# Mutating a nanobody against a CRM domain protein

The nanobody covers a patch of helix and loop on a CRM domain-containing protein from the TACK group of archaea, where acidic and basic side chains lie among nonpolar ones. All structures here are computational predictions, and each outcome is a computed assessment of the interface, not a measurement.

Target sequence: MDKKLRKLKEMVQQRSADVIIGKKGVYEGIINEIKRRLEQKGIIKVKLLKSCIAVEGKDRKELAKYIAQLVNAQLLDIRGRTFVLYKPKEKIRSKHRSKENKFFM

Starting nanobody: QVQLQESGGGLVQPGGSLRLSCAASGFISSIYEMRWYRQAPGEEREFVAFIRLGSGSTNYADSVKGRFTISRDNGKNTLYLQMNSLKPEDTAVYFCVAVDRTARRSWGQGTQVTVSS

Numbering runs sequentially along each chain, not by an antibody scheme. At the start, binder Glu33 and Arg52 form salt bridges with target Lys58 and Glu62, respectively, while binder Arg35 and Arg105 both pair with target Glu56.

Each mutant is built on the current lead, initially the starting nanobody, and compared with it. Mutations carry forward only when their mutant becomes the lead.

## 1. F50R

Binder Phe50, in CDR2, packs against target Lys58. In the F50R variant, predicted recognition of the target is far poorer than in the current lead. No reliable binding pose emerges. A positive charge beside that lysine may be repelled.

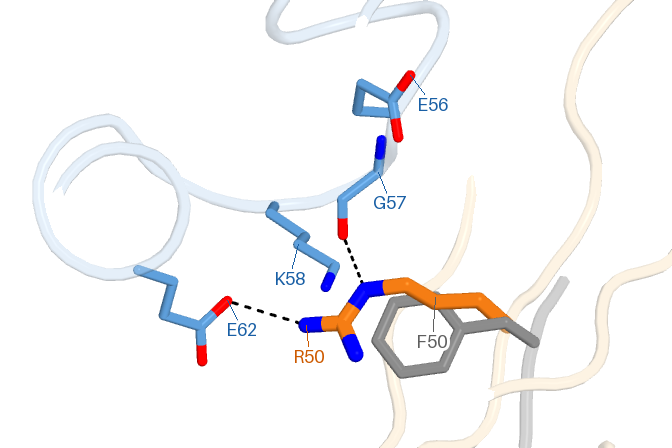
F50R near target Glu56, Gly57, Lys58 and Glu62, with the old side chain gray, the new one orange and target residues blue. Dashes in these pictures mark polar contacts in a single prediction; only those that persist from model to model count as bonds in the text.

## 2. R35N and N59M

Binder Arg35, in CDR1, engages both the side chain and backbone of target Glu56, while Asn59, in CDR2, hydrogen-bonds to the backbone of target Gly57. Together, R35N and N59M may render the binder far less potent, according to the prediction. The model finds no convincing pose. Asparagine cannot form the salt bridge and methionine is poorly suited to the hydrogen bond, so either could be responsible.

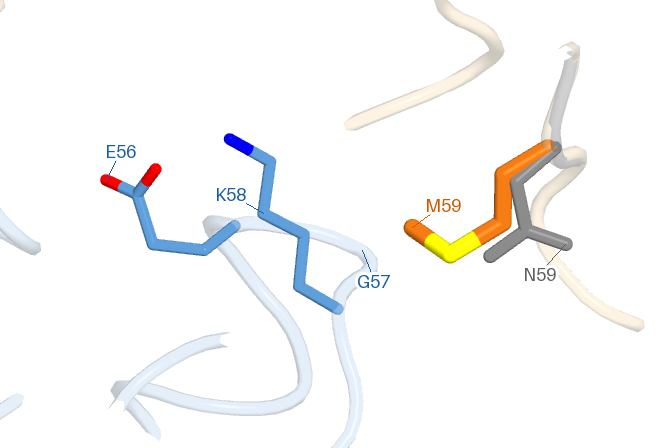
N59M laid onto the earlier design's pose, near target Glu56, Gly57 and Lys58.

## 3. R35D and A103D

Binder Arg35 pairs with target Glu56, and Ala103, in CDR3, grazes target Val26, Glu28, Ile31, Tyr66 and Leu70. The sequence containing R35D and A103D is predicted to bind far more loosely. Its placement is uncertain. One aspartate would face a glutamate and the other a largely nonpolar patch, and both are plausible liabilities.

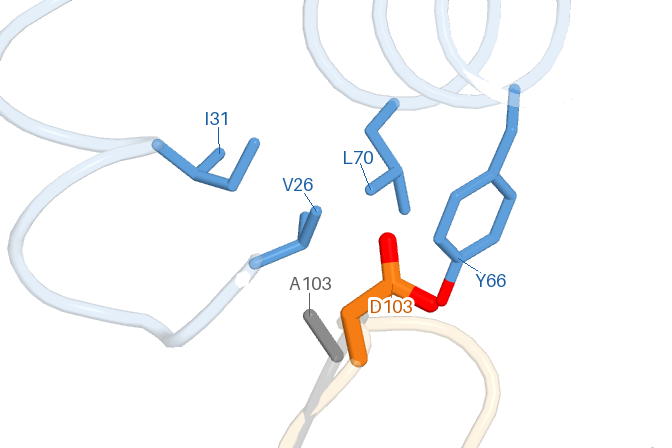
A103D laid onto the earlier design's pose, near target Val26, Ile31, Tyr66 and Leu70.

## 4. R105I

Binder Arg105, in CDR3, forms a salt bridge with target Glu56. If R105I is engineered into this binder, the target is expected to find it a far looser partner. No dependable pose remains. Isoleucine is short and uncharged, which suggests that the charge pair helps anchor CDR3.

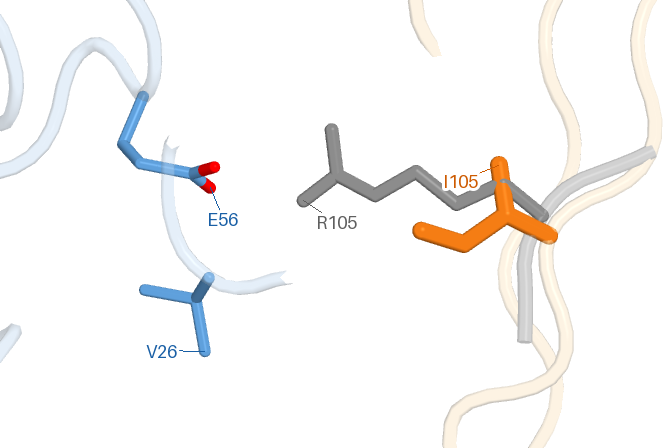
R105I laid onto the earlier design's pose, near target Val26 and Glu56.

## 5. F50D

Binder Phe50, resting against target Lys58, now becomes aspartate. F50D is likely a large setback. The model cannot place this mutant with confidence. Although an acid might complement the lysine, target Glu56 and Glu62 are also nearby, and this crowded spot may accommodate an added charge of either sign poorly.

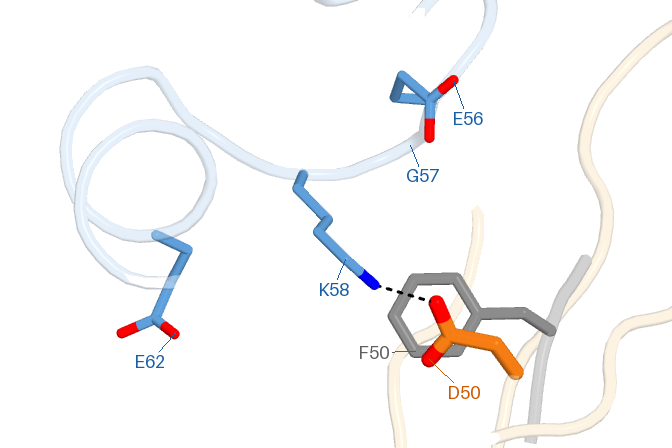
F50D near target Glu56, Gly57, Lys58 and Glu62.

## 6. R105K

Binder Arg105, paired with target Glu56, becomes lysine. R105K leaves the nanobody a stronger predicted binder, and this mutant becomes the lead.

Lys105 keeps the salt bridge and adds a hydrogen bond to the backbone of target Val26. Binder Ala103 now packs on Val26 too, although binder Arg35 loses its hydrogen bond to the target's Glu56 backbone. The slimmer cation probably lets CDR3 settle closer.

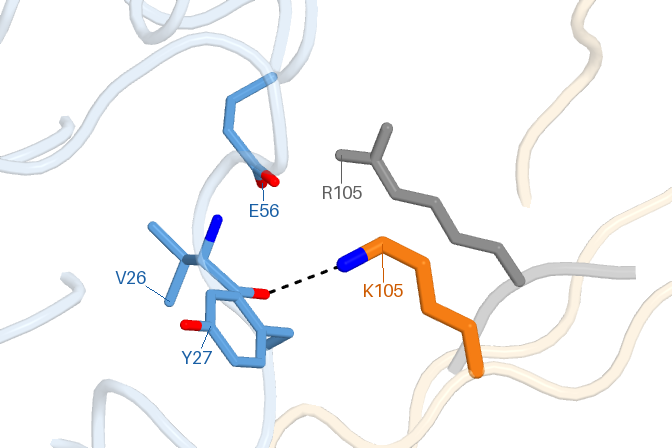
R105K near target Val26, Tyr27 and Glu56.

## 7. R101V

Binder Arg101, in CDR3, only brushes target Leu70 and Glu100. In the R101V variant, predicted recognition is poorer than in the current lead. Valine still brushes Leu70, while binder Tyr37 stops packing on target Val55. The local contacts do not explain the decline, which may reflect a shift in the pose.

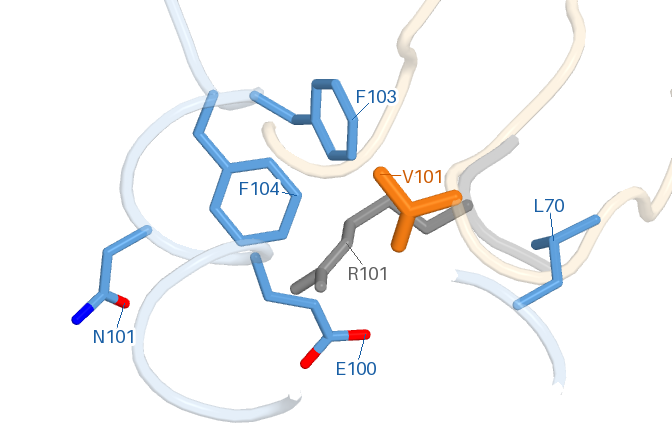
R101V near target Leu70, Glu100, Asn101, Phe103 and Phe104.

## 8. S29T, R35I and K105N

In CDR1, binder Ser29 has no persistent target contact. Binder Arg35 and Lys105 both pair with target Glu56, and Lys105 also bonds to the target's Val26 backbone. S29T, R35I and K105N may together render the binder far less potent in the model. No trustworthy pose is found. Losing both salt bridges to Glu56 is a likely cause, though the mutations cannot be separated.

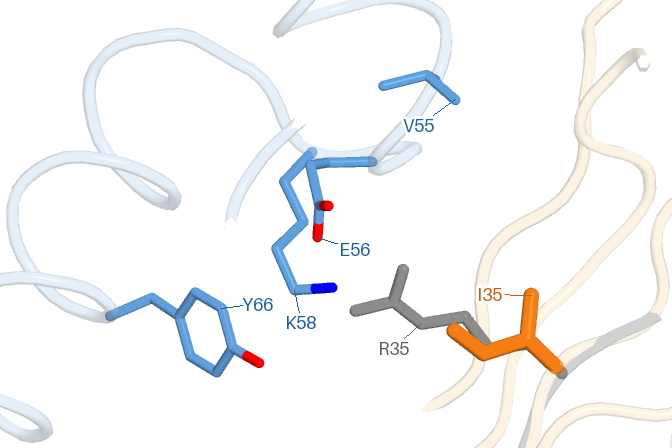
R35I laid onto the earlier design's pose, near target Val55, Glu56, Lys58 and Tyr66.

## 9. A103S

Binder Ala103 packs against target Val26 and Tyr27. The sequence containing A103S is predicted to bind far more loosely. Serine only skims those residues, along with target Glu28, Ile31, Tyr66 and Leu70. Its hydroxyl probably gives up water without finding a partner in these mostly nonpolar surroundings.

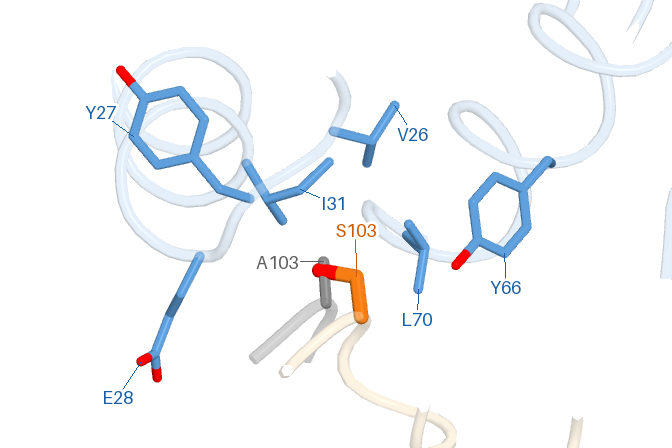
A103S near target Val26, Tyr27, Glu28, Ile31, Tyr66 and Leu70.

## 10. F50R and R52K

Binder Phe50 packs on target Lys58. Its CDR2 neighbor Arg52 lies near that same lysine and pairs with target Glu62. If F50R and R52K are introduced, the target is expected to find the nanobody a far looser partner.

Arg50 takes over the bridge to Glu62 and bonds to the backbone of target Glu56 and Gly57, and binder Glu44 gains packing on target Lys23. Yet both new side chains sit near the positive Lys58, so repulsion may outweigh the added contacts.

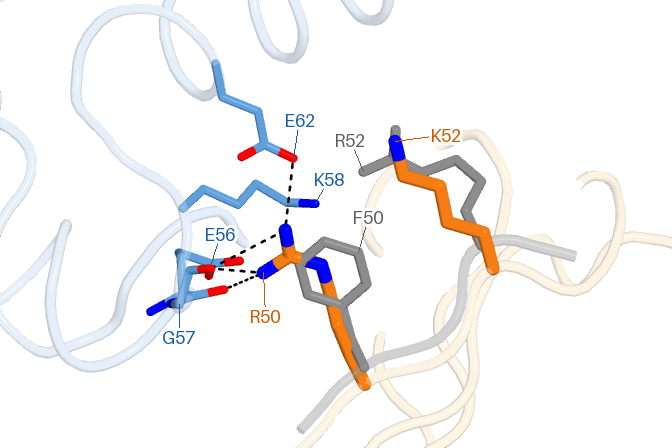
F50R and R52K near target Glu56, Gly57, Lys58 and Glu62.

## 11. R52Y and S57Q

Binder Arg52 pairs with target Glu62 while lying close to the like-charged target Lys58. Binder Ser57, also in CDR2, makes no lasting contact. R52Y with S57Q is likely an improvement, and this mutant becomes the lead.

Tyr52 hydrogen-bonds to Glu62 and packs on target Lys58 and Tyr66, while Gln57 just grazes Glu62. Binder Glu33 and Arg35 gain hydrogen bonds to Tyr66. Tyrosine plausibly relieves repulsion while keeping a polar link, although glutamine may contribute too.

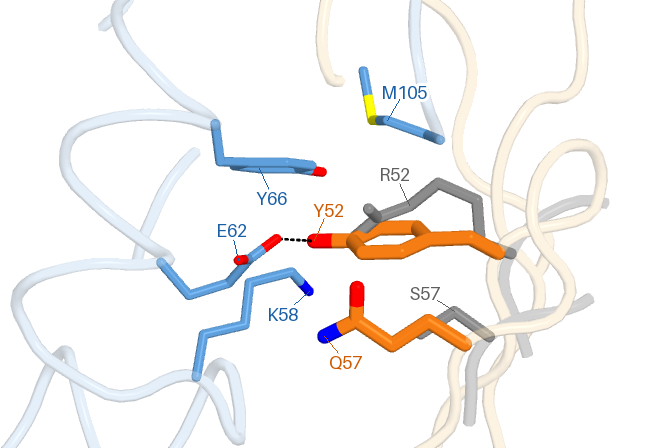
R52Y and S57Q near target Lys58, Glu62, Tyr66 and Met105.

## 12. Y32I, F50S and R104K

Binder Tyr32, in CDR1, packs on target Phe103 and Met105, and binder Phe50 on target Gly57 and Lys58. Binder Arg104, in CDR3, packs and pairs with target Glu28. Y32I, F50S and R104K leave the nanobody a stronger predicted binder, and this mutant becomes the lead.

Ile32 packs on target Phe104, while Ser50 and Lys104 make only faint contact with Lys58 and Glu28, respectively. Binder Tyr52 gains a hydrogen bond to Lys58, and binder Asn59 trades the Gly57 backbone for target Glu62. A small, neutral residue at position 50 may make room for this network, but no single mutation can be credited.

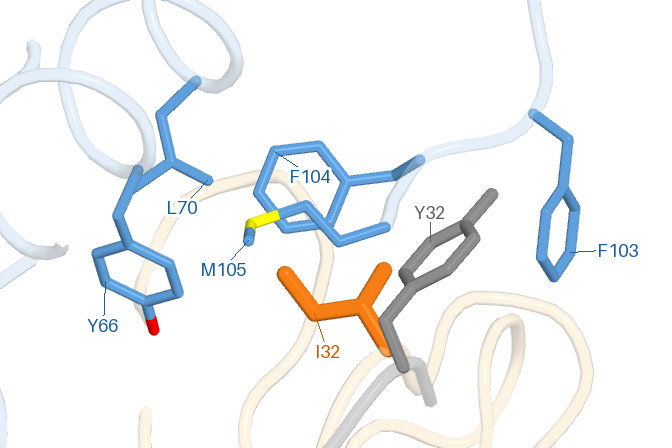
Y32I near target Tyr66, Leu70, Phe103, Phe104 and Met105.

## 13. S55P

Binder Ser55, in CDR2, hydrogen-bonds to the backbone of the target's terminal Met105. In the S55P variant, predicted recognition is about equal to that of the current lead, which is retained. Proline loses that bonding but packs on target Phe104, and binder Tyr52 leaves Met105. Contacts with a chain end, which is often mobile, may be worth little.

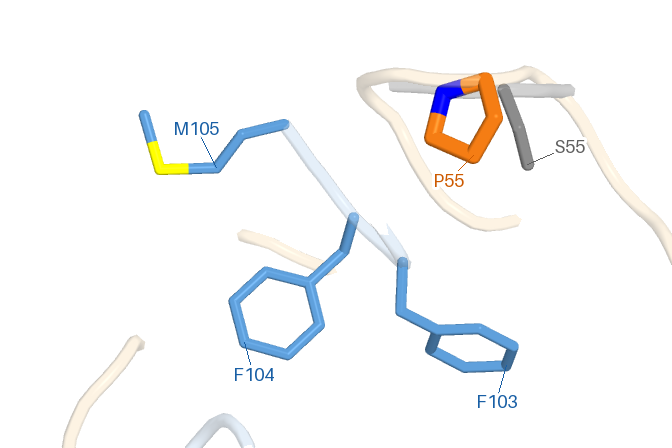
S55P near target Phe103, Phe104 and Met105.

## 14. R35K

Binder Arg35 pairs with target Glu56, bonds to target Tyr66 and lies near target Lys58. R35K may render the binder about equally potent in the model, so the lead stands. Lysine keeps the salt bridge and exchanges the Tyr66 bond for one to the Glu56 backbone. Positive charge seems to matter more here than shape.

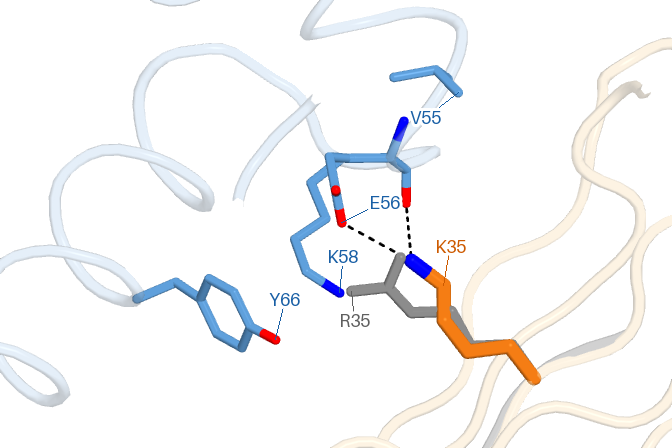
R35K near target Val55, Glu56, Lys58 and Tyr66.

## 15. Y52F, R101K and A103V

Binder Tyr52 hydrogen-bonds to target Lys58 and Glu62 and packs on both, plus target Tyr66 and Met105. Binder Arg101 brushes target Leu70 and Asn101, while binder Ala103 packs on target Val26 and Tyr27. The sequence containing Y52F, R101K and A103V is predicted to bind more loosely.

Phe52 still packs on Lys58 and Tyr66 but cannot hydrogen-bond, and Lys101 stays peripheral. Val103 extends its packing to target Glu28, Ile31 and Leu70, while binder Lys105 loses its bridge to target Glu56. Either the missing hydroxyl or a displaced CDR3 could explain the result.

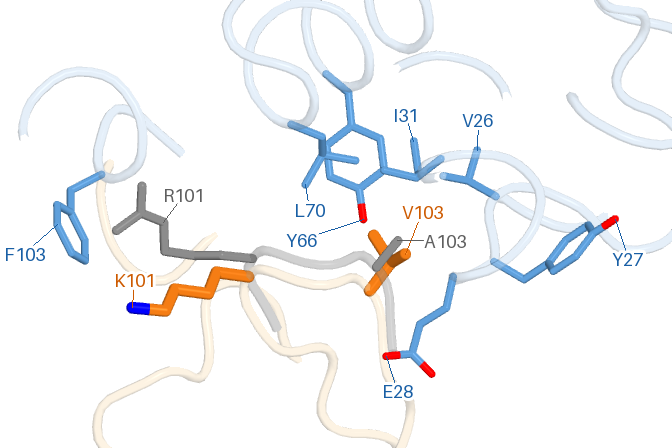
A103V and R101K near target Val26, Tyr27, Glu28, Ile31, Tyr66, Leu70 and Phe103.

## 16. K105V

Binder Lys105 links target Glu56 and the backbone of target Val26. If K105V is engineered in, the target is expected to find the nanobody a looser partner. Valine holds no stable contact. Binder Ala103 and Lys104 gain contacts with target Glu28, but Ala103 stops packing on Val26, and binder Tyr52 loses its hydrogen bond to target Lys58. As with isoleucine, CDR3 appears to lose an anchor.

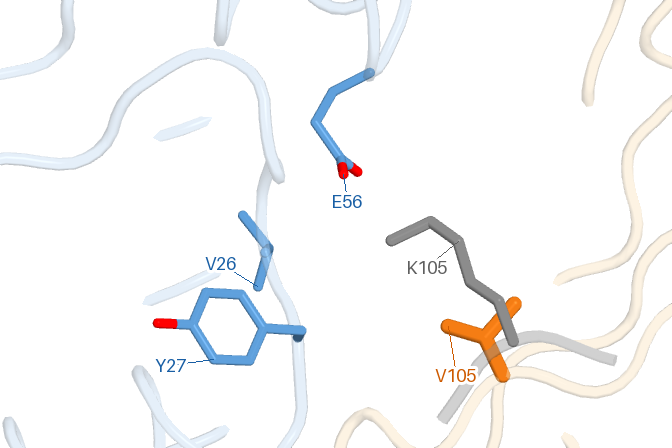
K105V near target Val26, Tyr27 and Glu56.

## 17. T102N

Binder Thr102, in CDR3, hydrogen-bonds to target Glu28. T102N is likely a wash, and the lead is unchanged. Asparagine only skims target Glu28, Ile31 and Lys35, suggesting that the original bond contributes little.

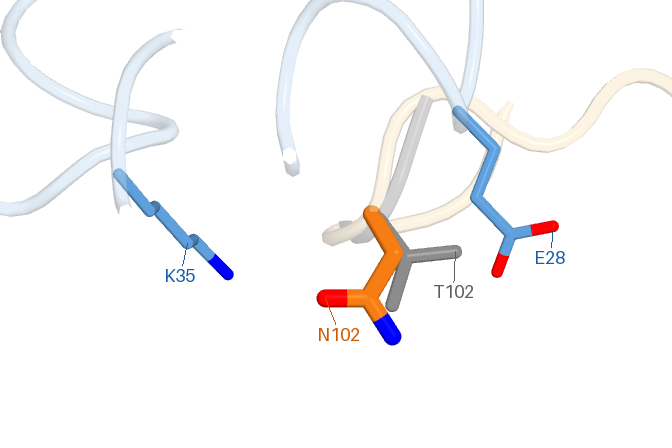
T102N near target Glu28 and Lys35.

## 18. S55G

Binder Ser55, bonded to the backbone of target Met105, now loses its side chain. S55G leaves the nanobody a roughly equal binder in the prediction, and the lead is kept. Glycine makes no consistent contact, and binder Tyr52 again leaves Met105. With nothing gained in exchange, these contacts look dispensable.

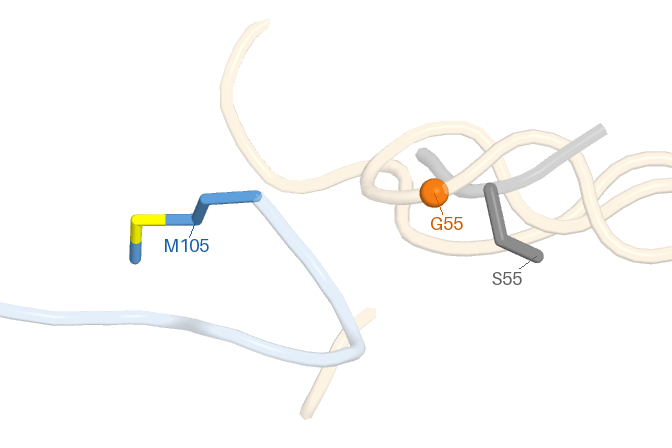
S55G near target Met105.

## 19. I32F and A103F

Binder Ile32 packs on target Phe104, and binder Ala103 on target Val26 and Tyr27. In the variant with I32F and A103F, predicted recognition is far poorer than in the current lead.

Phe32 adds packing on target Tyr66, and Phe103 leaves Val26 while reaching target Glu28, Ile31 and Leu70. Binder Tyr52 loses packing on target Glu62 and Tyr66, and binder Thr102 loses its bond to Glu28. One or both rings may wedge the surfaces apart.

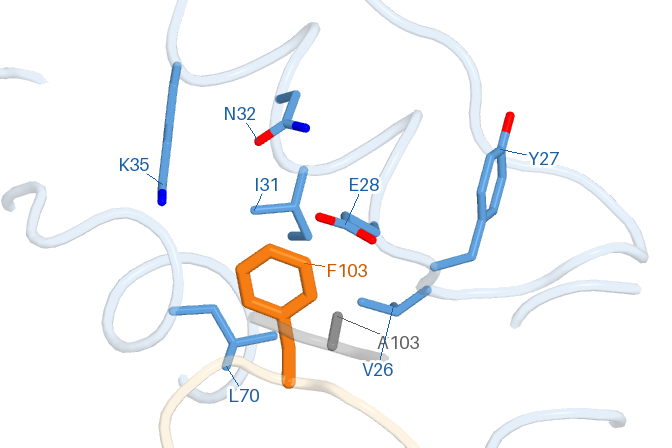
A103F near target Val26, Tyr27, Glu28, Ile31, Asn32, Lys35 and Leu70.

## What the predictions favor

The best design is mutant 12, carrying Y32I, F50S, R52Y, S57Q, R104K and R105K. It is predicted to bind far better than the starting nanobody, with a confidently modelled interface.

Final nanobody: QVQLQESGGGLVQPGGSLRLSCAASGFISSIIEMRWYRQAPGEEREFVASIYLGSGQTNYADSVKGRFTISRDNGKNTLYLQMNSLKPEDTAVYFCVAVDRTAKKSWGQGTQVTVSS

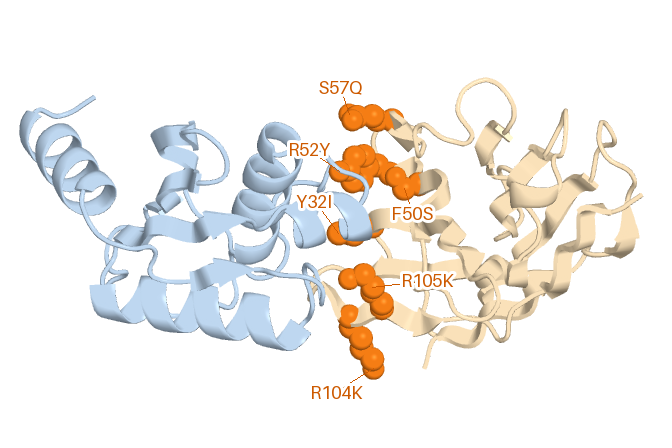
The final complex, with the target pale blue, the binder pale orange and side chains that differ from the start as orange spheres.

The predictions favor positive charges at binder positions 35 and 105, facing target Glu56. Arginine or lysine serves at 35, while lysine is preferred at 105, where it also reaches the target's Val26 backbone. Binder Ala103 supplies a small nonpolar fit against target Val26 and Tyr27.

Around target Lys58, Glu62 and Tyr66, the favored arrangement has tyrosine at binder position 52, offering both a ring and a hydroxyl, supported by binder Glu33 and Asn59. Framework Tyr37 and Phe47 cover the target from Val55 to Gly57, though neither was varied. Binder positions 55 and 102 tolerate the substitutions tried.

The predictions argue against a charge at binder position 50, removal of the cations facing target Glu56, and shortening binder Arg101 to valine. They also disfavor a polar residue at binder position 103 and, less certainly, a bulkier one, since larger side chains were tested only alongside other mutations.